# Varying a minibinder against a cupin domain protein

The target is a ChrR-like cupin domain-containing protein from Actinomycetota.

Target sequence: MTREAVNGLAFADIPWQSTSSLWGNESEQPADLNITEYGLARVLSRDNATGATSLLIKEAPGWHTAAAEAHSVYQEDILLEGDCWYGEEHFEGPAYFSFPPEHFHGPMYTEAGALWLVTLSGPFDVRYSDEIKAEDMSWYERAHR

Starting binder sequence: MKVPLFRNESQKKTAEKVKEKFGDIEIIAVMSGYPHDDSSLVQFLIKKDGELLLIIEPAEKED

In silico complex, binder last:
Amino acid sequence: MTREAVNGLAFADIPWQSTSSLWGNESEQPADLNITEYGLARVLSRDNATGATSLLIKEAPGWHTAAAEAHSVYQEDILLEGDCWYGEEHFEGPAYFSFPPEHFHGPMYTEAGALWLVTLSGPFDVRYSDEIKAEDMSWYERAHR
Amino acid sequence: MKVPLFRNESQKKTAEKVKEKFGDIEIIAVMSGYPHDDSSLVQFLIKKDGELLLIIEPAEKED
Repeated sequence: MTREAVNGLAFADIPWQSTSSLWGNESEQPADLNITEYGLARVLSRDNATGATSLLIKEAPGWHTAAAEAHSVYQEDILLEGDCWYGEEHFEGPAYFSFPPEHFHGPMYTEAGALWLVTLSGPFDVRYSDEIKAEDMSWYERAHR
Repeated sequence: MKVPLFRNESQKKTAEKVKEKFGDIEIIAVMSGYPHDDSSLVQFLIKKDGELLLIIEPAEKED
């Protein structure tokens, strides 16, 4: 069984939708951000047999997660534009990330906003760390000013 | 540190096939596809005529 080839899919007509509506798991939000400014995604491709997914993800300035997270699938991310903190480490685009299953990463924060291309080897899930929290990060106060 | 556009020879060879098929394009990003039966795919984010496009192409195999 083979994932469907894509022969030049234009993005302009693909609707943005909330990442929370797409995943079925609530992403945590800072108290001062509206849901309309939270992460948005365009689903570019999905393999119904395996759940493998390709996404364009847009995050507004100030977006962050509440804790480090892990997934049951492989994930590759390319930060195309903007910036991102993973824990106390800061990256500016372009940047490439590869996370194996169950590897905790984050908490994530973008100061300028971010645009990502994300590919997952299967259905997306999220498990949050009980130990590594955004409230302990040096950037947390800036995110909540 | 800059991220190389291509991370292996298969991606590079697959990009040559994509350029032949689509003509005048700029490749912005390259991502792995995930194998599920010995096949593999390569994903390309390209710009053509000012528009972003996704291509998912069967990989050209390394030697």

All structures and binding effects described here are predicted by computation, and none has been measured.

## The second strand and its surroundings

Round 1 changes binder Gln43 to Glu and Glu57 to His, and predicted affinity rises. Glu43, on the second strand, keeps the hydrogen bond to target Ser54, while position 57, on the third, loses a faint contact with target Asn7. These contacts do not explain the gain. Both changes enter the baseline, the best design so far.

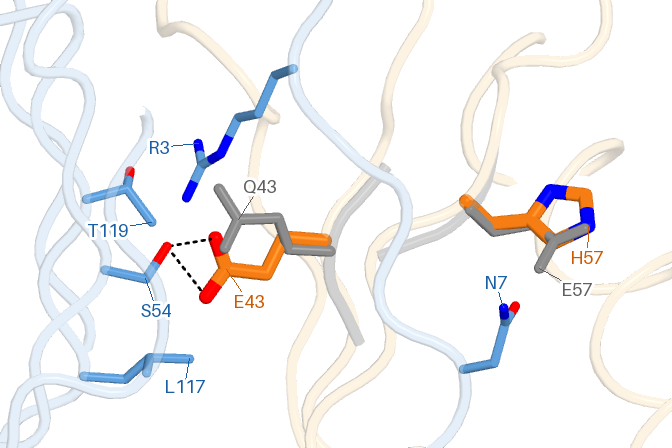
Gln43 to Glu and Glu57 to His with target Arg3, Asn7 and Ser54, showing old side chains in gray, new ones in orange and target residues in blue. Each close-up shows one of several predicted models, with close polar atoms joined by dashes; some don't hold up in repeat predictions, and the text doesn't count them.

Round 2 pairs Tyr34 to Lys with Leu53 to Gln and is predicted to diminish binding. Loop residue 34 still rests against target Ser121, and third-strand residue 53 against target Gly8, Leu9 and Ala10. More polar side chains may cover these surfaces less well. The baseline stands.

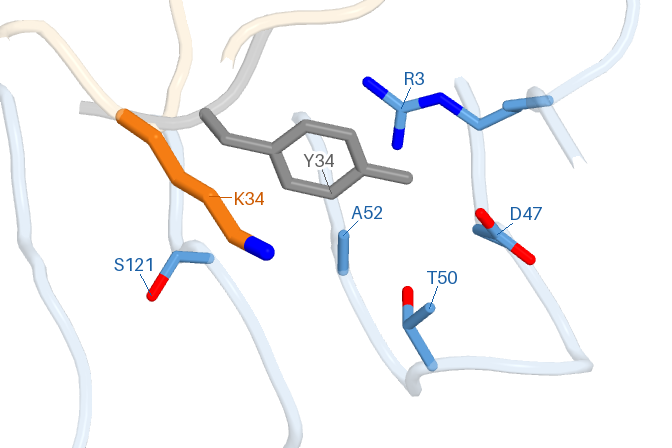
Tyr34 to Lys, with target Arg3, Asp47 and Ser121.

In round 3, Leu45 to Ile is predicted to destabilize the complex. This second-strand residue stays against target Phe11 but trades target Leu80 for Leu117. Branching closer to the backbone may fit less well in this setting, even though binder Leu52 gains a backbone hydrogen bond with Phe11. Leucine stays.

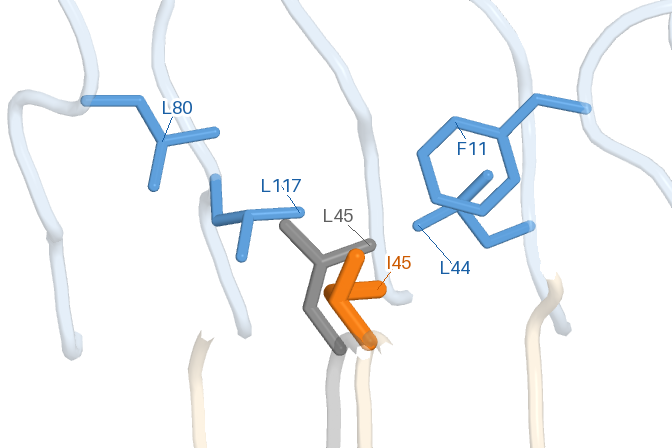
Leu45 to Ile among target Phe11, Leu44, Leu80 and Leu117.

## The strand pairing

Round 4 changes Phe22 to Gln and Leu54 to Tyr. Predicted affinity falls sharply. In the baseline, helix residue Phe22 touches target Asn7, while Leu54 pairs its backbone with target Gly8 and Leu9 and nestles against target Phe11 and Leu44. The variant cannot be placed reliably and is dropped. Tyrosine may be too large for that hydrophobic spot, though losing Phe22 could also matter.

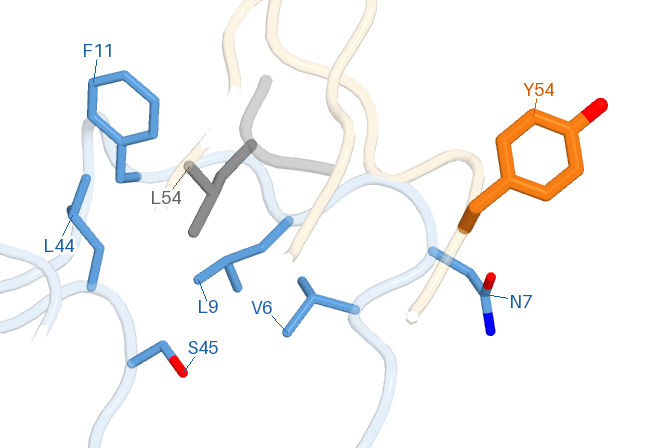
Leu54 to Tyr, overlaid on the earlier design's pose, with target Val6, Leu9, Phe11 and Leu44.

Ser32 to Arg and Leu54 to Met, in round 5, are predicted to destabilize the complex severely. No dependable binding arrangement emerges, and neither change is kept. Arginine could disrupt the hydrogen bonds from first-strand Ser32 to target Glu76, or flexible methionine could fill the leucine's site poorly.

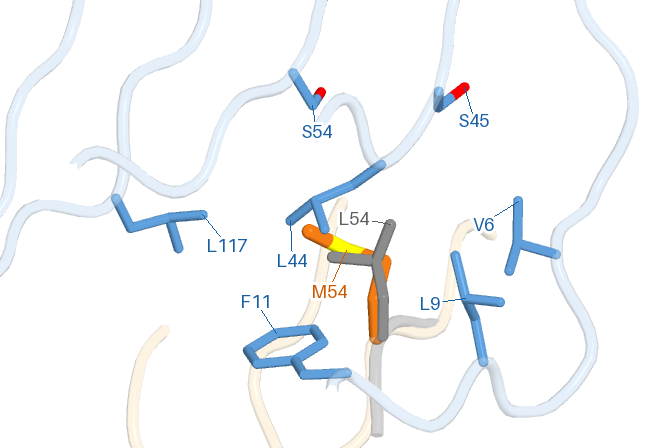
Leu54 to Met beside target Leu9, Phe11 and Leu44.

## The binder's loops

Round 6 combines Arg7 to Phe with Tyr34 to Gln, and predicted affinity falls. Phe7 lies against target Tyr96 as the arginine does, but Gln34 only grazes target Ser121 and nearby residues. Loss of the tyrosine ring's packing is a plausible cause, although it is not isolated. The baseline is unchanged.

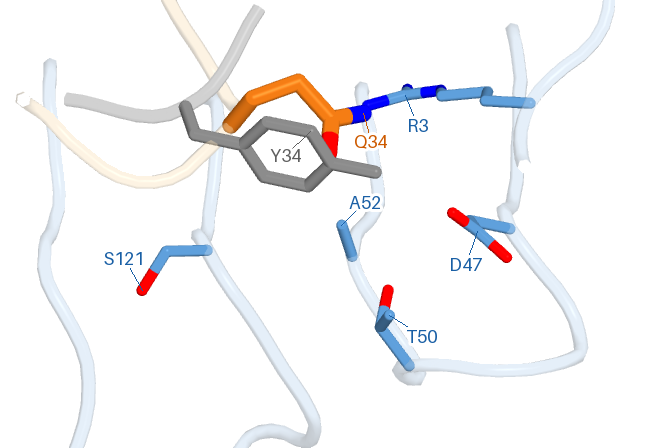
Tyr34 to Gln, with target Arg3, Asp47, Ala52 and Ser121.

Round 7, Arg7 to Met with Pro35 to Tyr, is predicted to diminish binding. Met7 gives up the contact with target Tyr96, and Tyr35 finds no lasting partner where proline brushes target Ser121. Removing proline may also loosen the loop. Both changes are set aside.

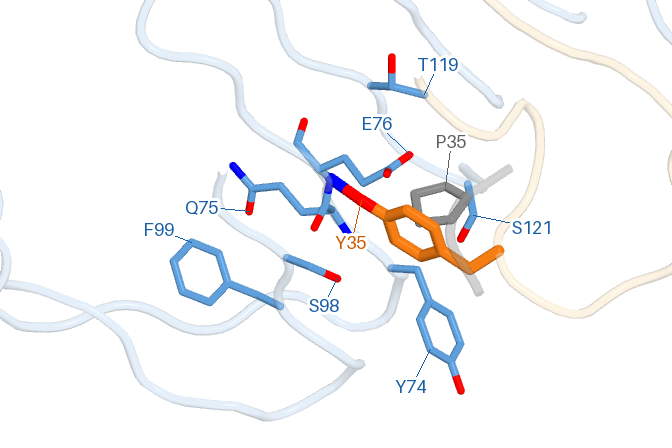
Pro35 to Tyr, with target Tyr74, Glu76 and Ser121.

Round 8 changes Gly33 to Leu, which is predicted to boost binding greatly. Glycine hardly reaches target Arg3, whereas leucine lies against it and hydrogen-bonds to it through the backbone. Binder Tyr34 also bonds to Arg3, leaving target Ser121, and binder Ser32 loses its bonds to target Glu76. Arginine's long carbon stem can support a nonpolar neighbor, and that packing may outweigh the lost bonds. Leu33 joins the baseline.

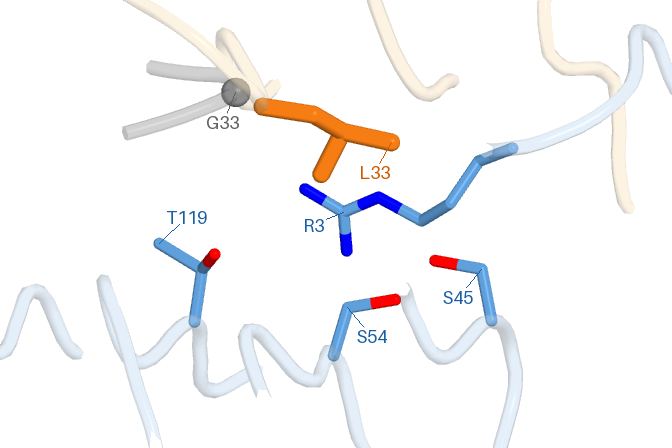
Gly33 to Leu, with target Arg3, Ser45, Ser54 and Thr119.

## Across the sheet

In round 9, Arg7 to Ile and Leu54 to Asn make predicted affinity fall steeply. Baseline Leu54 sits among target Val6, Leu9, Phe11 and Leu44, while the variant has no well-defined position on the target. Burying a polar amide in that cluster is probably costly, though the change at position 7 may contribute. Neither is retained.

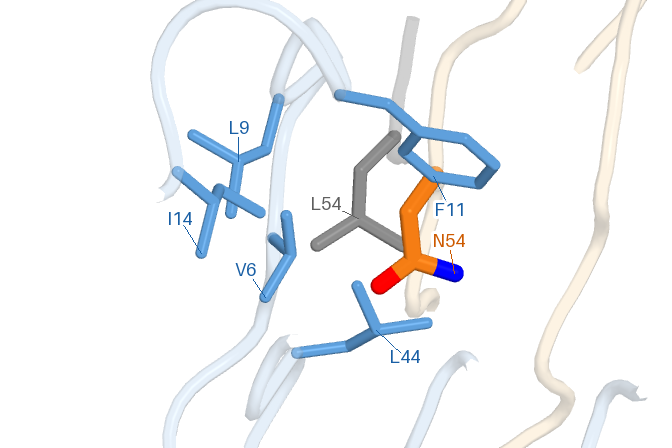
Leu54 to Asn among target Val6, Leu9, Phe11, Ile14 and Leu44.

Round 10 changes Ile56 to Trp and is predicted to destabilize the complex greatly. Ile56 extends the third strand's backbone pairing to target Val6 and touches both Val6 and target Ala5. With tryptophan, the binder's placement becomes uncertain, perhaps because the large ring crowds the paired strands. Isoleucine stays.

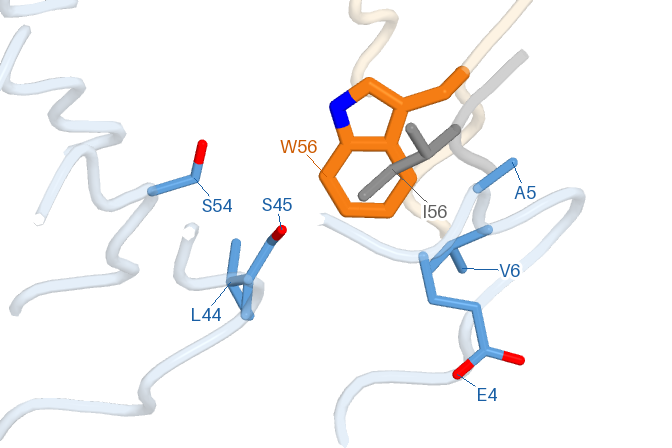
Ile56 to Trp near target Ala5, Val6 and Leu44.

Round 11, Glu43 to Gln with Leu45 to Ile, leaves predicted affinity about level. Gln43 keeps the hydrogen bond to target Ser54 but loses contact with target Leu44, while Ile45 reaches target Leu117 as well as Phe11. The loss and the gain may cancel. The baseline holds.

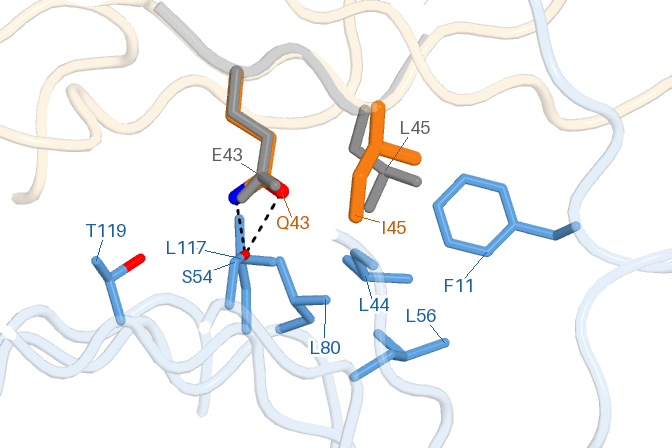
Glu43 to Gln and Leu45 to Ile, with target Phe11, Leu44, Ser54 and Leu117.

Val3 to Asp and Met31 to Tyr, in round 12, are predicted to diminish binding. Binder Asp3 leaves the patch of target Pro94, Ala95 and Tyr96 that valine covers. On the first strand, Tyr31 loses methionine's contacts with target Glu76, Asp77 and Ile78, and bonds to target Ser54 in place of binder Glu43. Either loss of packing could be responsible, and the pair is dropped.

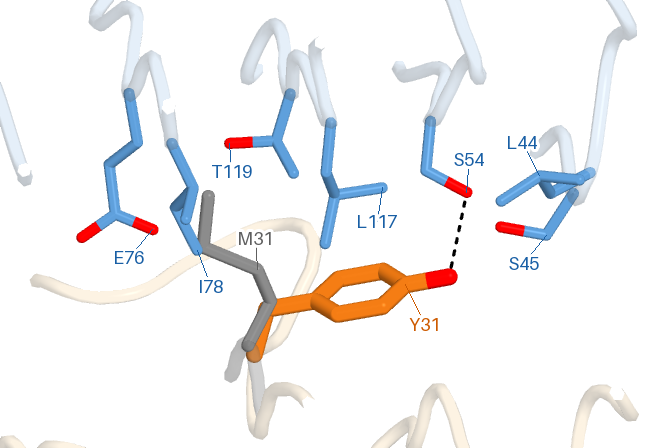
Met31 to Tyr, with target Ser54, Glu76, Ile78 and Leu117.

Round 13 changes Leu33 to Glu and Leu53 to Ile, and predicted affinity falls far below the baseline, which is kept. The variant yields no trustworthy bound structure, although glutamate might seem a natural partner for target Arg3. Position 33 may need nonpolar packing, or isoleucine may sit badly over target Gly8 through Ala10.

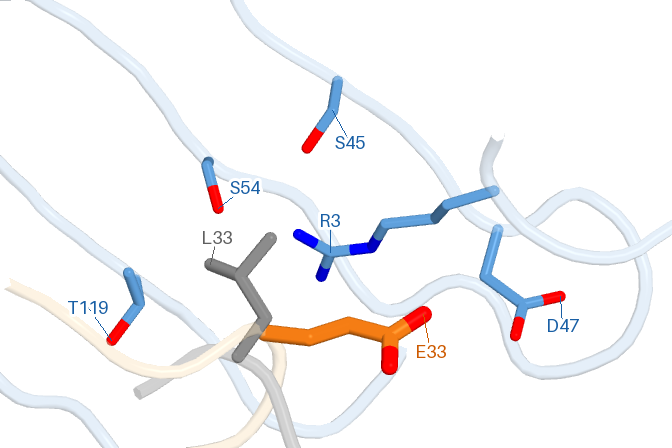
Leu33 to Glu, with target Arg3, Ser45 and Asp47.

In round 14, Glu43 to Gln alone is predicted to destabilize the complex. Again the bond to target Ser54 survives and the contact with target Leu44 goes, and binder Tyr34 loses its hydrogen bond to target Arg3. The negative charge may help near that arginine, and Glu43 stays. Comparison with round 11 suggests that Ile45 offsets this loss.

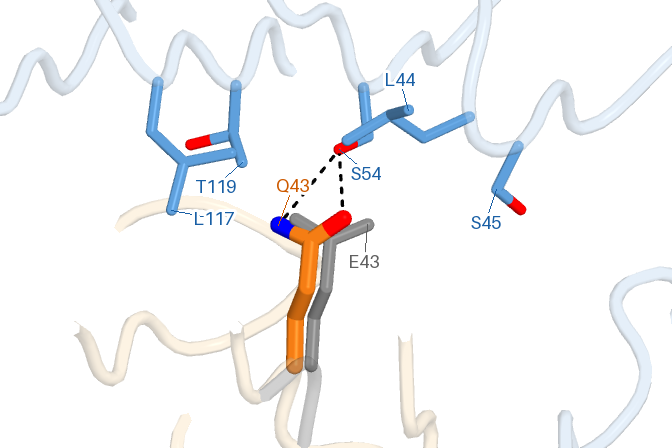
Glu43 to Gln beside target Leu44, Ser45 and Ser54.

Round 15 pairs Leu33 to Tyr with Ile56 to Leu and is predicted to diminish binding markedly. Tyr33 rests on target Thr119 instead of Arg3, and binder Tyr34 also loses its bond to Arg3. Leu56 preserves the pairing with target Val6 but no longer touches target Ala5. Releasing Arg3 may be the larger cost, though the effects cannot be separated. Neither change carries forward.

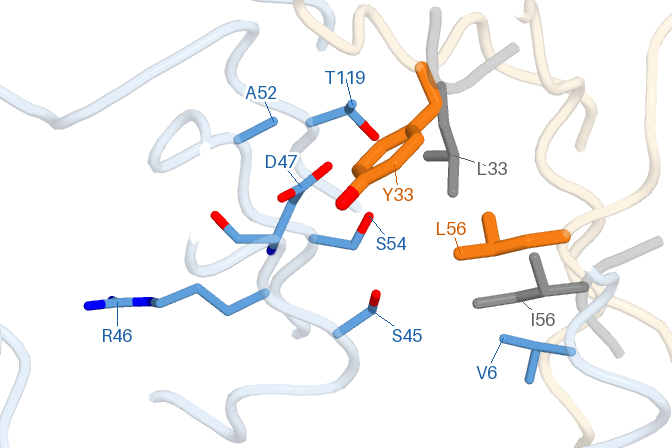
Leu33 to Tyr and Ile56 to Leu, with target Val6, Ser54 and Thr119.

With Leu33 to Gln and Leu54 to Val in round 16, predicted affinity falls sharply. The complex is too uncertain for its contacts to be read. Glutamine may pack less well on target Arg3, and valine may be too short to fill the space by target Phe11 and Leu44. Both leucines remain.

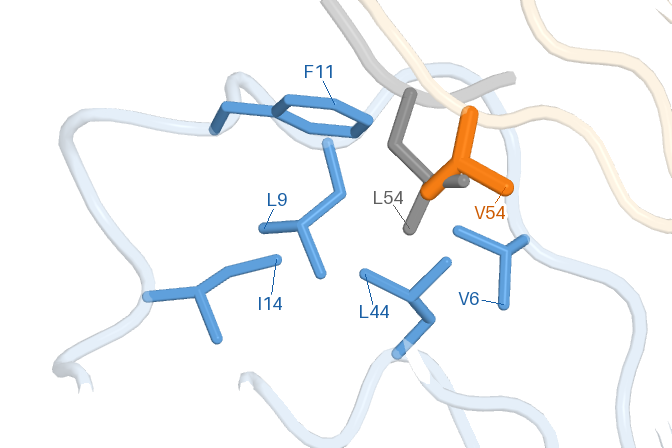
Leu54 to Val among target Val6, Leu9, Phe11 and Leu44.

## The sheet and the neighboring loop

Round 17 changes Ser39 to Tyr and Leu53 to Met, with essentially no effect on predicted binding. Loop residue 39 loses only a glancing contact with target Met1. Met53 covers target Gly8 through Ala10 as leucine does, which suggests some tolerance for another nonpolar chain. The baseline is kept.

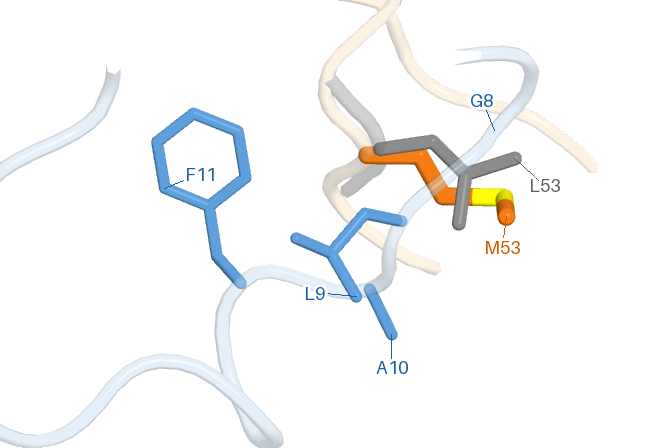
Leu53 to Met over target Gly8, Leu9 and Ala10.

Round 18 combines Leu45 to Ile with His57 to Glu and is predicted to stabilize the complex. Ile45 adds target Leu117 to its Phe11 contact, while neither residue at 57 holds on to the target. Binder Tyr34 shifts, bonding to target Arg3 through its backbone and engaging target Tyr74 and Glu76, although the same shift occurs in round 17 without benefit. Unlike in round 3, Leu45 has no contact with target Leu80 to lose, which may explain the different result, but Glu57 could contribute too. Both changes enter the baseline.

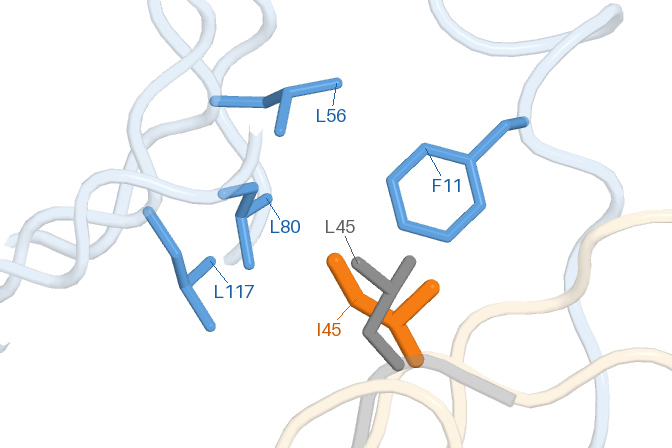
Leu45 to Ile, with target Phe11, Leu56, Leu80 and Leu117.

In round 19, Tyr34 to Ile is predicted to diminish binding. Isoleucine keeps the packing against target Tyr74 and Thr119 through Ser121, and adds a backbone bond to Thr119. It cannot make tyrosine's hydrogen bond to target Glu76, however, and a new bond from binder His36 to Glu76 apparently does not compensate. Tyr34 stays.

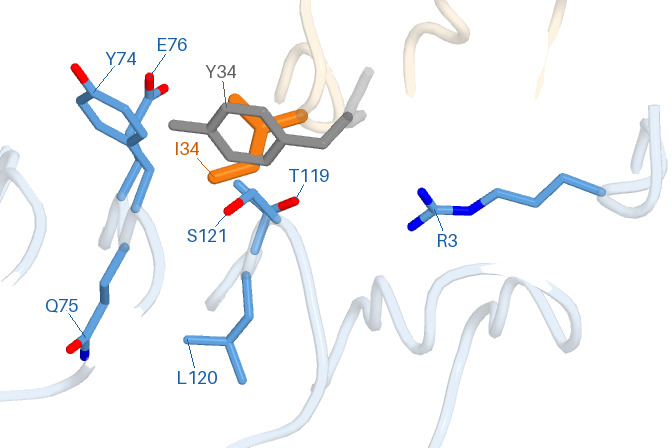
Tyr34 to Ile, with target Arg3, Tyr74, Glu76 and Thr119.

## The whole interface

The best design is the one from round 18, with far higher predicted affinity than the start. It carries Gly33 to Leu, Gln43 to Glu and Leu45 to Ile, with position 57 back at its original glutamate.

Final binder sequence: MKVPLFRNESQKKTAEKVKEKFGDIEIIAVMSLYPHDDSSLVEFIIKKDGELLLIIEPAEKED

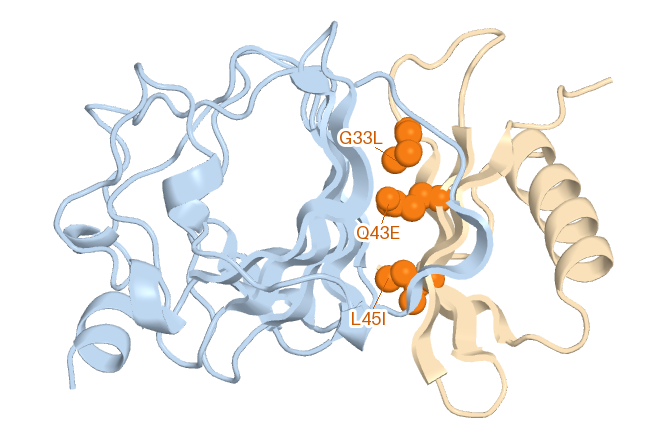
The final complex, with the target in pale blue, the binder in pale orange and the side chains that differ from the start as orange spheres.

The predictions favor a binder whose third strand pairs with target Val6 through Phe11, using the backbones of Leu52, Leu54 and Ile56. Medium-sized aliphatic side chains suit this stretch. Tryptophan at 56 is strongly disfavored, as is every variant lacking Leu54, although each of those carries a second change. Position 53 appears to accept leucine or methionine.

Beside that strand, the predictions favor Leu33 against target Arg3, Tyr34 for both packing and hydrogen bonding, and glutamate over glutamine at 43, facing target Ser54. Position 45 suits an aliphatic residue against target Phe11, with isoleucine appearing helpful only once Leu33 is present. Binder Val3 and Met31 extend the nonpolar contact toward target Tyr96 and Ile78. The predictions argue against adding bulk at 54 or 56 and, on the evidence of paired changes, against replacing these nonpolar contacts with polar or charged side chains.